Side-chain changes in an antibody Fv directed at a T9SS type A sorting domain

The surface this antibody Fv covers is a patch of loops and adjoining strands on a T9SS type A sorting domain-containing protein from Weeksellaceae. It mixes acidic, basic and hydrophobic side chains with exposed backbone. All structures and outcomes here are computed, so each verdict rests on a prediction and none on an experiment.

Target sequence: MIEKQDLKIYPNPVGDYCYVEIGIDFKEAEISIYDMSGKQIQKIKTINSIHKLDTHALPQGVYLLNVKTENNNLNTKILKK

Starting Fv: VH: EVQLQQSGAELVKAGASVKLSCPASGLTPGRREMHWVKQRPEQGLEWIGRIRISFGNTKFDPKFQGKATITADTSSNTAYLQLSSLTSEDTAVYYCARLGLYGVDYWGQGTTLTVSS VL: DIQMTQSSSSFSVSLGDRVTITCKATEDISELVAWYQQKPGSAPRLLISGTSKLQTGVPSRFSGSGSGKDYTLSITSLQTEDVATYYCQQFVGVIFTFGGGTKLEIK

Folding the sequences together gives this model.
């Protein structure tokens, strides 16, 4: 289990939305959601360290949430209930 | 533990410029977002802007663009606030602060700036 | 830009009172709001983040709630040390504006 908190998602399980908190410095971050087959479902950009991500259209299941910054590539699993 | 030790009080003539400093200790190397907040005597808090020290990128409240410049020295973990063309409206306490997970969780003690005519 | 309005600039209060301070945003701020306490001569202190998350060391008589554009800070049994000015701040916009503040004064 990854211990450190460069990326936090809450709530998890997610409902219609979640908060994506980026705990490192960046200029611009790209937030992407992939299903477990590797298909990209969403991609957005943000400059804010906390972003409210719209997940209302996600079917129930497990997804990979990726955050790419200038110097970092962060991943975590999220569960849509 | 994060500590923000702001520079001391300043008395400066109208029309001049001033540069306030906020050396920080205890910051995680990859997470060094510093905010500046103005508070005029007996007035509310005004967010000025922020800098992410690792990249030097800034954002400002539009009312401070042209008035305020925020810079940083990455090697010393120090954020700076420079105020130009000082007027009596710039007389205030200026706080530096660190954005944490859920809000601004560490505040410097504030630097009092007095602008004299 | 998102503006935050605290409708009352001051309250006259008595010890033991239940006090409710409100903050209204011009846009939905998605519960990304913090509340600060400030006493004269001191820097602000973070009390509550994320609408309702009480910070370590903050007495349990403080609580927060709200959603959308409307948020509240409550004190259920006012103590002398709670006499201060309280500010809200939002973290959704490009700039992170504060409310105008609400000062509690003992009557």
């Amino acid at each position: 289990m990854i211990e450190k908190q460069d990326l936090k998602i809450y709530p998890n399980p997610v409902g219609d939305y979640c908060y994506v908190e980026i705990g490192i410095d960046f200029k611009e971050a790209e937030i992407s959601i992939y299903d477990m087959s590797g298909k990209q479902i969403q991609k957005i950009k943000t400059i804010n360290s906390i972003h409210k991500l719209d997940t209302h259209a996600l079917p129930q299941g497990v997804y990979l949430l990726n955050v790419k910054t200038e110097n970092n590539n962060l991943n975590t699993k999220i569960l849509k209930k | 533990e994060v500590q923000l030790q702001q520079s001391g009080a300043e008395l400066v003539k109208a029309g001049a410029s001033v540069k306030l400093s906020c050396p920080a200790s205890g910051l995680t190397p990859g997470r060094r977002e510093m905010h500046w907040v103005k508070q005029r005597p007996e007035q509310g808090l005004e967010w000025i802007g922020r800098i992410r020290i690792s990249f030097g990128n800034t954002k400002f409240d539009p009312k401070f663009q042209g008035k305020a410049t925020i810079t940083a020295d990455t090697s010393s973990n120090t954020a700076y606030l420079q105020l130009s063309s000082l007027t009596s409206e710039d007389t205030a306490v200026y706080y530096c602060a660190r954005l944490g997970l859920y809000g601004v969780d560490y505040w410097g003690q504030g630097t009092t700036l007095t602008v004299s005519s | 830009d998102i503006q935050m309005t605290q409708s009352s600039s001051s309250f006259s209060v008595s010890l033991g009172d239940r006090v409710t301070i409100t903050c209204k945003a011009t846009e939905d701020i998605s519960e990304l709001v913090a509340w600060y306490q400030q006493k004269p001569g001191s820097a602000p202190r973070l009390l509550i983040s994320g609408t309702s998350k009480l910070q370590t060391g903050v007495p349990s008589r403080f609580s927060g709630s709200g959603s959308g554009k409307d948020y509240t800070l409550s004190i259920t049994s006012l103590q002398t040390e709670d006499v201060a000015t309280y500010y809200c701040q939002q973290f959704v916009g490009v700039i992170f504006t504060f409310g105008g503040g609400t000062k509690l004064e003992i009557k």

Residues are numbered sequentially along each chain. At the start, the heavy chain gathers around the target loop from Gly23 to Lys27 and reaches Ile47 and Ser49, while the light chain meets target Tyr19, Asn48 and Ile50. Each variant is made from and compared with the working design, the best so far.

Heavy-chain Gly30Phe + Asn57Tyr is predicted to bind much worse. Originally, Gly30 hydrogen-bonds backbone to backbone with target Asp25, and Asn57 bonds to the backbone of target Phe26. The aromatic rings may crowd these close approaches, but the variant has no reliable placement to inspect.

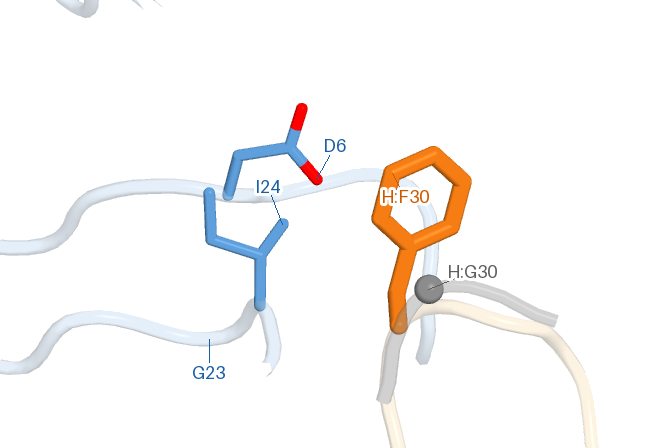
Heavy-chain Gly30Phe near target Asp6, Gly23 and Ile24, with the old side chain gray, the new one orange and target residues blue. In every panel, a dashed line is a polar contact in that particular model; the text goes by what most predictions agree on, which may be fewer bonds.

With heavy-chain Arg52Ile + light-chain Leu32Gln + light-chain Phe91Glu, predicted binding is far weaker, and the complex is uncertain. Isoleucine cannot reproduce the arginine's hydrogen bonds to target Ser49 and the backbone of Phe26 and Ile47. The light-chain changes also put polar groups near hydrophobic target Ile50, so either chain could be responsible.

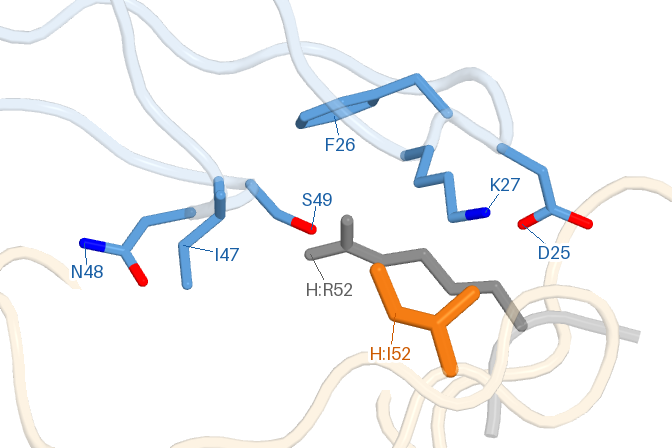
Heavy-chain Arg52Ile beside target Phe26, Ile47 and Ser49.

Heavy-chain Gly30Asp + heavy-chain Arg31Leu + light-chain Phe91Leu is expected to be a much weaker binder. No dependable arrangement emerges. Adding an acid beside target Asp25 while removing the arginine that lies against target Gly23 plausibly makes this heavy-chain loop too negative.

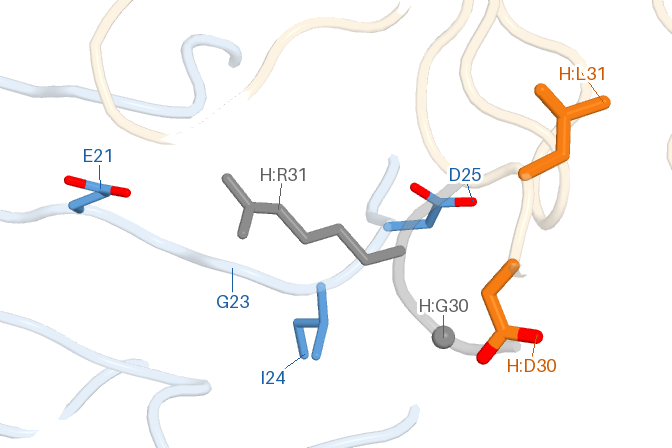
Heavy-chain Gly30Asp + Arg31Leu, laid onto the earlier design's pose, near target Glu21, Gly23 and Asp25.

Heavy-chain Ser54Thr + Tyr102Leu is predicted to bind better and becomes the working design. Threonine keeps the side-chain hydrogen bond to target Asp25. Where tyrosine touches only target Tyr10, leucine also reaches Glu21 and Ile50, and its backbone bonds to that glutamate, suggesting a better fit. Elsewhere, heavy-chain Arg31 gains a salt bridge to target Asp6, although light-chain Lys53 approaches the like charge of target Lys8.

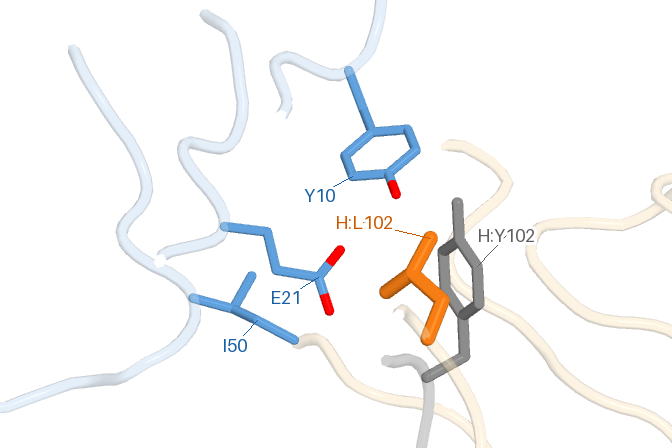
Heavy-chain Tyr102Leu among target Tyr10, Glu21 and Ile50.

Heavy-chain Pro29Val + Arg52Pro gives far weaker predicted binding, with no trustworthy placement. Pro29 has no steady contact to lose, so suspicion falls on position 52, where proline removes the arginine's hydrogen-bond donors and may distort the loop.

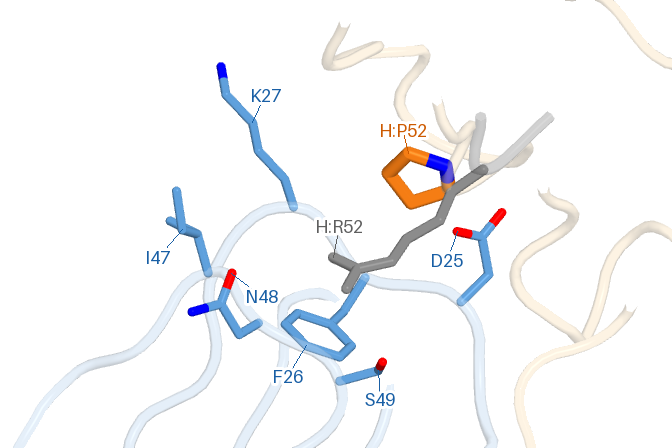
Heavy-chain Arg52Pro beside target Asp25, Phe26 and Ile47.

Heavy-chain Arg31Lys + Phe55Ile + Asn57Arg is predicted to bind much worse, and its contacts cannot be assigned. Lysine may not sustain the links from Arg31 to target Glu3, Gln5 and Asp6. The other changes remove a ring from the target's Asp25 loop and introduce a potentially repulsive charge near its Lys27.

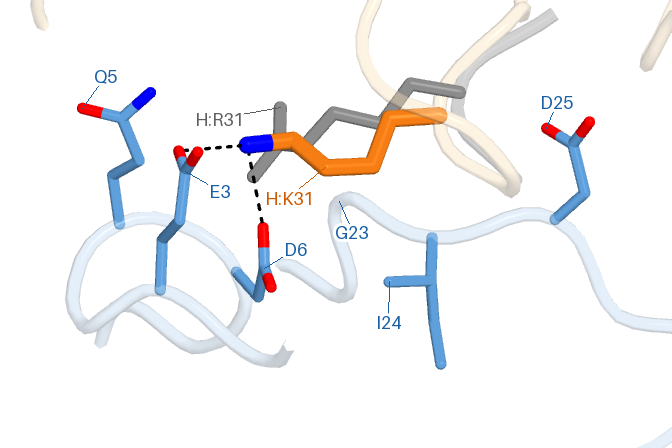
Heavy-chain Arg31Lys near target Glu3, Gln5 and Asp6.

For heavy-chain Pro29Leu + heavy-chain Gly30Pro + light-chain Leu32Thr, predicted binding is weaker. Pro30 keeps the backbone bond to target Asp25 and adds contact with Asp6 and Ile24, while light-chain Thr32 still touches target Tyr19. Heavy-chain Arg31, however, exchanges its bonds to target Gln5 and Asp6 for a salt bridge to Glu21. The added packing may not repay that rearrangement.

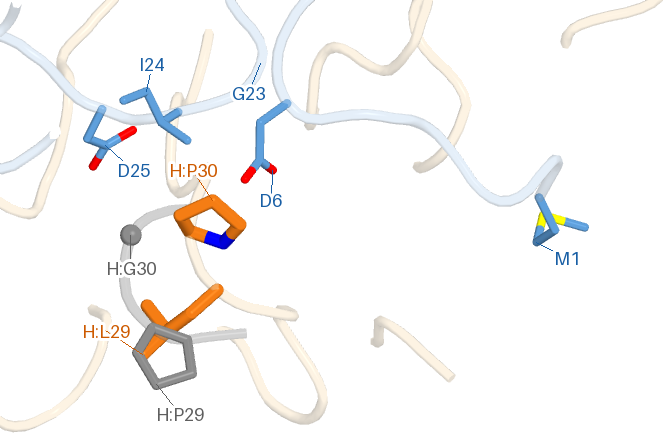
Heavy-chain Pro29Leu + Gly30Pro near target Asp6, Ile24 and Asp25.

Heavy-chain Glu33Ser + Phe55Trp + Leu102Arg is expected to be a weaker binder. Tryptophan reaches target Asn71 and bonds to the backbone of Asp25, but serine loses the bond to target Ser49, and arginine gives up leucine's contacts with target Glu21 and Ile50. These losses may outweigh anything the larger ring offers.

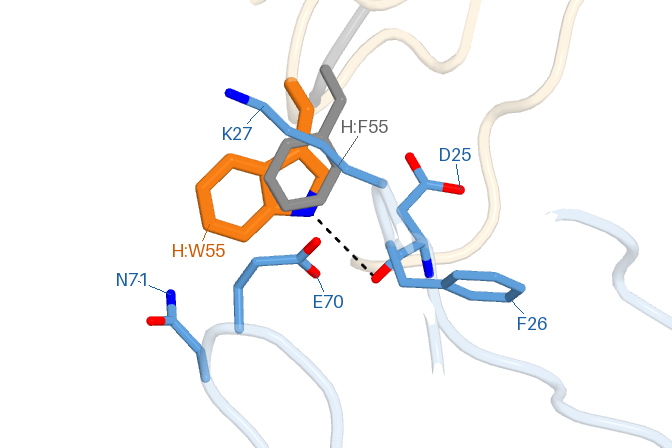
Heavy-chain Phe55Trp beside target Asp25, Lys27, Glu70 and Asn71.

Heavy-chain Arg31Asn + Arg52Ile + Asn57Ile is predicted to bind far worse and finds no convincing position on the target. It removes the charge that pairs with target Glu3 and Asp6, along with both side chains bonded to the backbone of target Phe26, probably leaving too little polar anchorage.

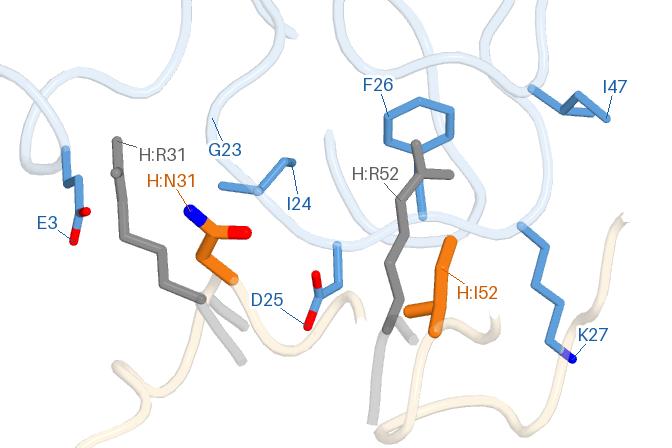
Heavy-chain Arg31Asn + Arg52Ile near target Glu3, Asp25, Phe26 and Ile47.

Heavy-chain Arg32Lys + heavy-chain Phe55Val + light-chain Lys53Arg makes predicted binding much stronger, and all three changes are carried forward. Lys32 retains the backbone bond to target Asp25, and Val55 still covers target Asp25 to Lys27 while leaving Glu70. Light-chain residue 53 no longer sits near target Lys8. The backbones of light-chain Val92 and Gly93 now bond to target Asn48, and light-chain Val94 meets target Ile47. Relieved repulsion and closer light-chain seating may explain the gain, which comes despite lost bonds from heavy-chain Arg31 and Glu33.

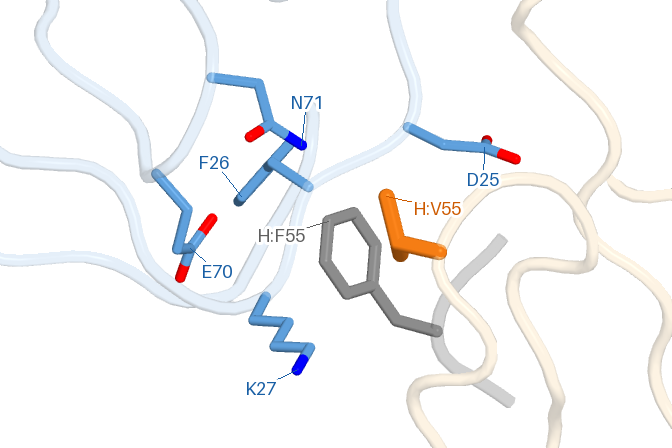
Heavy-chain Phe55Val beside target Asp25, Phe26, Lys27 and Glu70.

Heavy-chain Asn57Asp + light-chain Ser30Glu is expected to be a stronger binder and becomes the working design. Both positions keep their contacts, Asp57 with target Lys27 and Glu30 with target Tyr19 and Lys52. Each new acid thus lies against a lysine, suggesting favorable electrostatics even without a salt bridge. The backbone of heavy-chain Pro29 also gains a hydrogen bond to target Lys4.

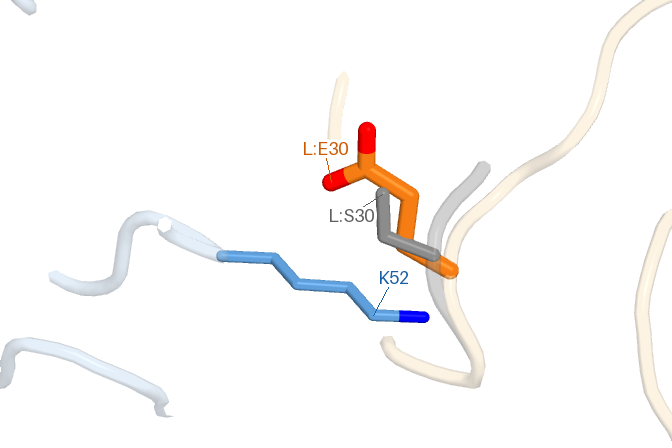
Light-chain Ser30Glu beside target Lys52.

Heavy-chain Gly100Asp + light-chain Val92Tyr is predicted to bind worse. Tyrosine preserves the backbone bond to target Asn48, but the aspartate brings a probably repulsive charge close to target Glu21. Light-chain Leu32 and Phe96 also lose contact with target Ile50 and Asn48, respectively.

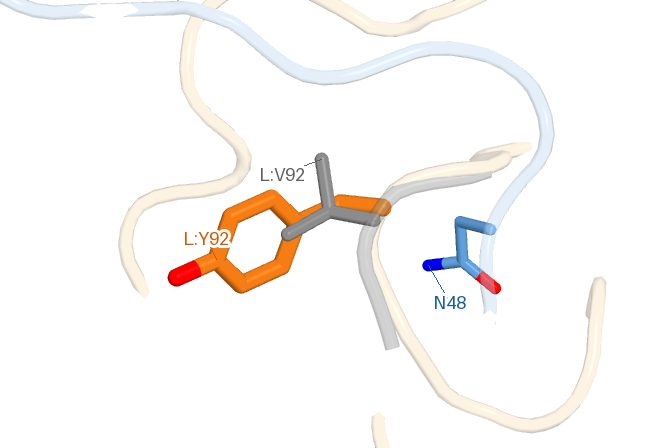
Light-chain Val92Tyr beside target Asn48.

With heavy-chain Arg52Gln + Thr54Arg, predicted binding is much weaker. Glutamine still bonds to the backbone of target Phe26 but no longer to Ile47, and Arg54 lacks the hydroxyl that bonds to target Asp25. Breaking the bridge between two target loops and loosening the hold on the aspartate may both contribute.

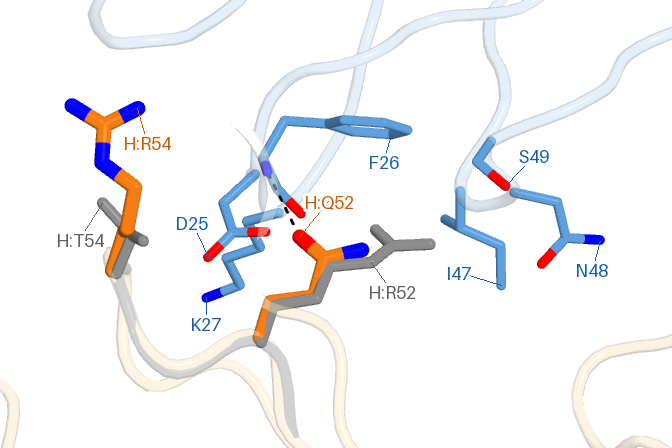
Heavy-chain Arg52Gln + Thr54Arg near target Asp25, Phe26 and Ile47.

Heavy-chain Arg31Val + light-chain Glu30Phe is expected to be a far weaker binder. The contacts explain little: both positions keep their partners and valine adds target Ile24, though heavy-chain Pro29 loses its bond to target Lys4. The cost may lie in removing two charges that complement the nearby surface.

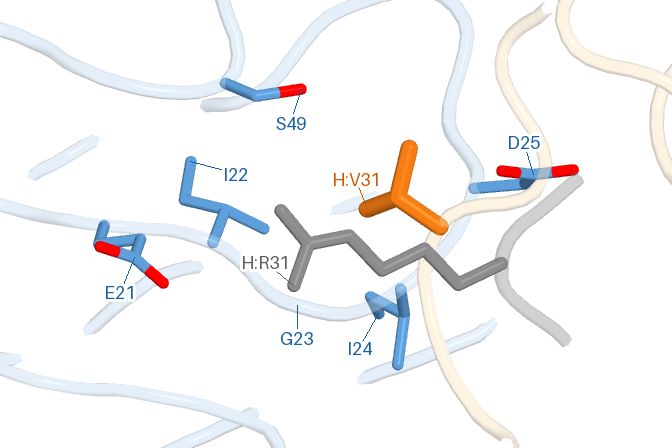
Heavy-chain Arg31Val near target Glu21, Gly23, Ile24 and Asp25.

Heavy-chain Lys59Ser + light-chain Val94Leu is predicted to bind much worse. Both original residues rest against target Ile47; leucine still does, but the short serine does not. Bonds from light-chain Gly93 to target Asn48 and heavy-chain Pro29 to target Lys4 also disappear, suggesting a wider shift.

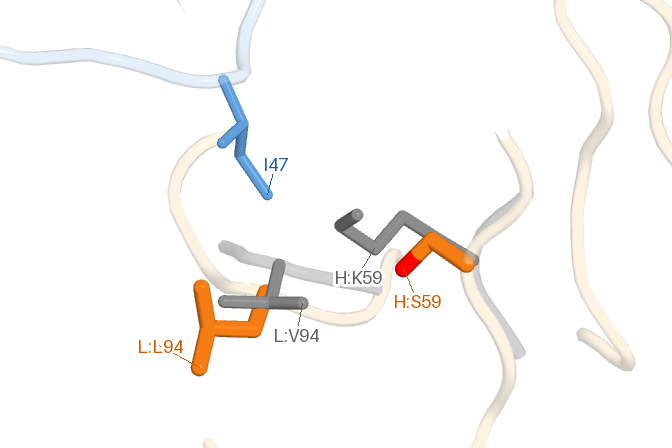
Heavy-chain Lys59Ser + light-chain Val94Leu around target Ile47.

For heavy-chain Glu33Met + light-chain Phe96Glu, predicted binding is far weaker. Methionine, like the glutamate it replaces, only grazes the target, whereas Glu96 loses the ring's contact with target Asn48. Heavy-chain Lys59 and Leu102 also part from target Ile47 and Ile50. New contacts from heavy-chain Arg31 to target Lys4 and Gln5 apparently cannot compensate.

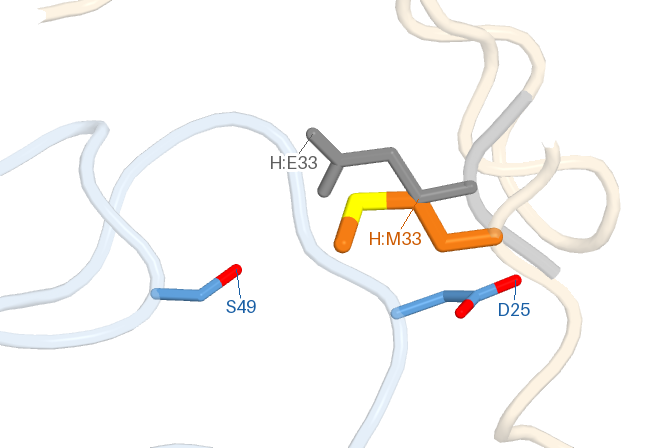
Heavy-chain Glu33Met near target Asp25 and Ser49.

Heavy-chain Arg31His + light-chain Glu31Asp leaves predicted binding about the same, and the working design stands. Histidine keeps the contact with target Gly23. The shorter aspartate loses a hydrogen bond to target Tyr19 and a salt bridge to target Lys52, and the contacts do not explain why this is tolerated.

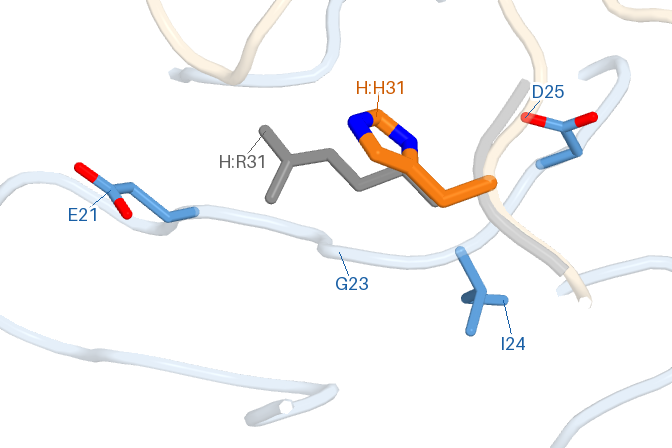
Heavy-chain Arg31His near target Glu21, Gly23 and Asp25.

The best design overall carries heavy-chain Arg32Lys + Ser54Thr + Phe55Val + Asn57Asp + Tyr102Leu and light-chain Ser30Glu + Lys53Arg. It is predicted to bind far better than the starting Fv.

Final Fv: VH: EVQLQQSGAELVKAGASVKLSCPASGLTPGRKEMHWVKQRPEQGLEWIGRIRITVGDTKFDPKFQGKATITADTSSNTAYLQLSSLTSEDTAVYYCARLGLLGVDYWGQGTTLTVSS VL: DIQMTQSSSSFSVSLGDRVTITCKATEDIEELVAWYQQKPGSAPRLLISGTSRLQTGVPSRFSGSGSGKDYTLSITSLQTEDVATYYCQQFVGVIFTFGGGTKLEIK

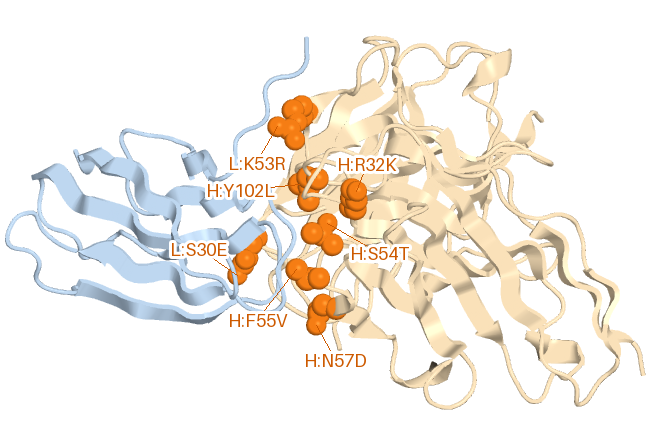
The whole final complex, with the target pale blue, the binder pale orange and side chains that differ from the start as orange spheres.

The predictions favor a binder that holds both the target's Asp25 loop and its stretch from Ile47 to Ile50, although grouped changes make each positional preference an inference. On the heavy chain, they favor arginine at 52 to bridge these regions, glycine at 30 and a small hydroxyl side chain at 54 beside target Asp25, compact hydrophobic residues at 55 and 102, and a long side chain at 59 to reach target Ile47. On the light chain, they favor backbone bonds from 92 and 93 to target Asn48, supported by hydrophobic residues at 32, 94 and 96. Acids at heavy-chain 57 and light-chain 30 suit the neighboring target lysines.

The predictions argue against replacing heavy-chain Arg52 or Gly30, putting aliphatic residues at heavy-chain 31, placing like charges beside target Glu21 or Lys27, and trading light-chain hydrophobic contacts for polar groups. Extra contacts from a larger side chain are not in themselves a sign of stronger predicted binding.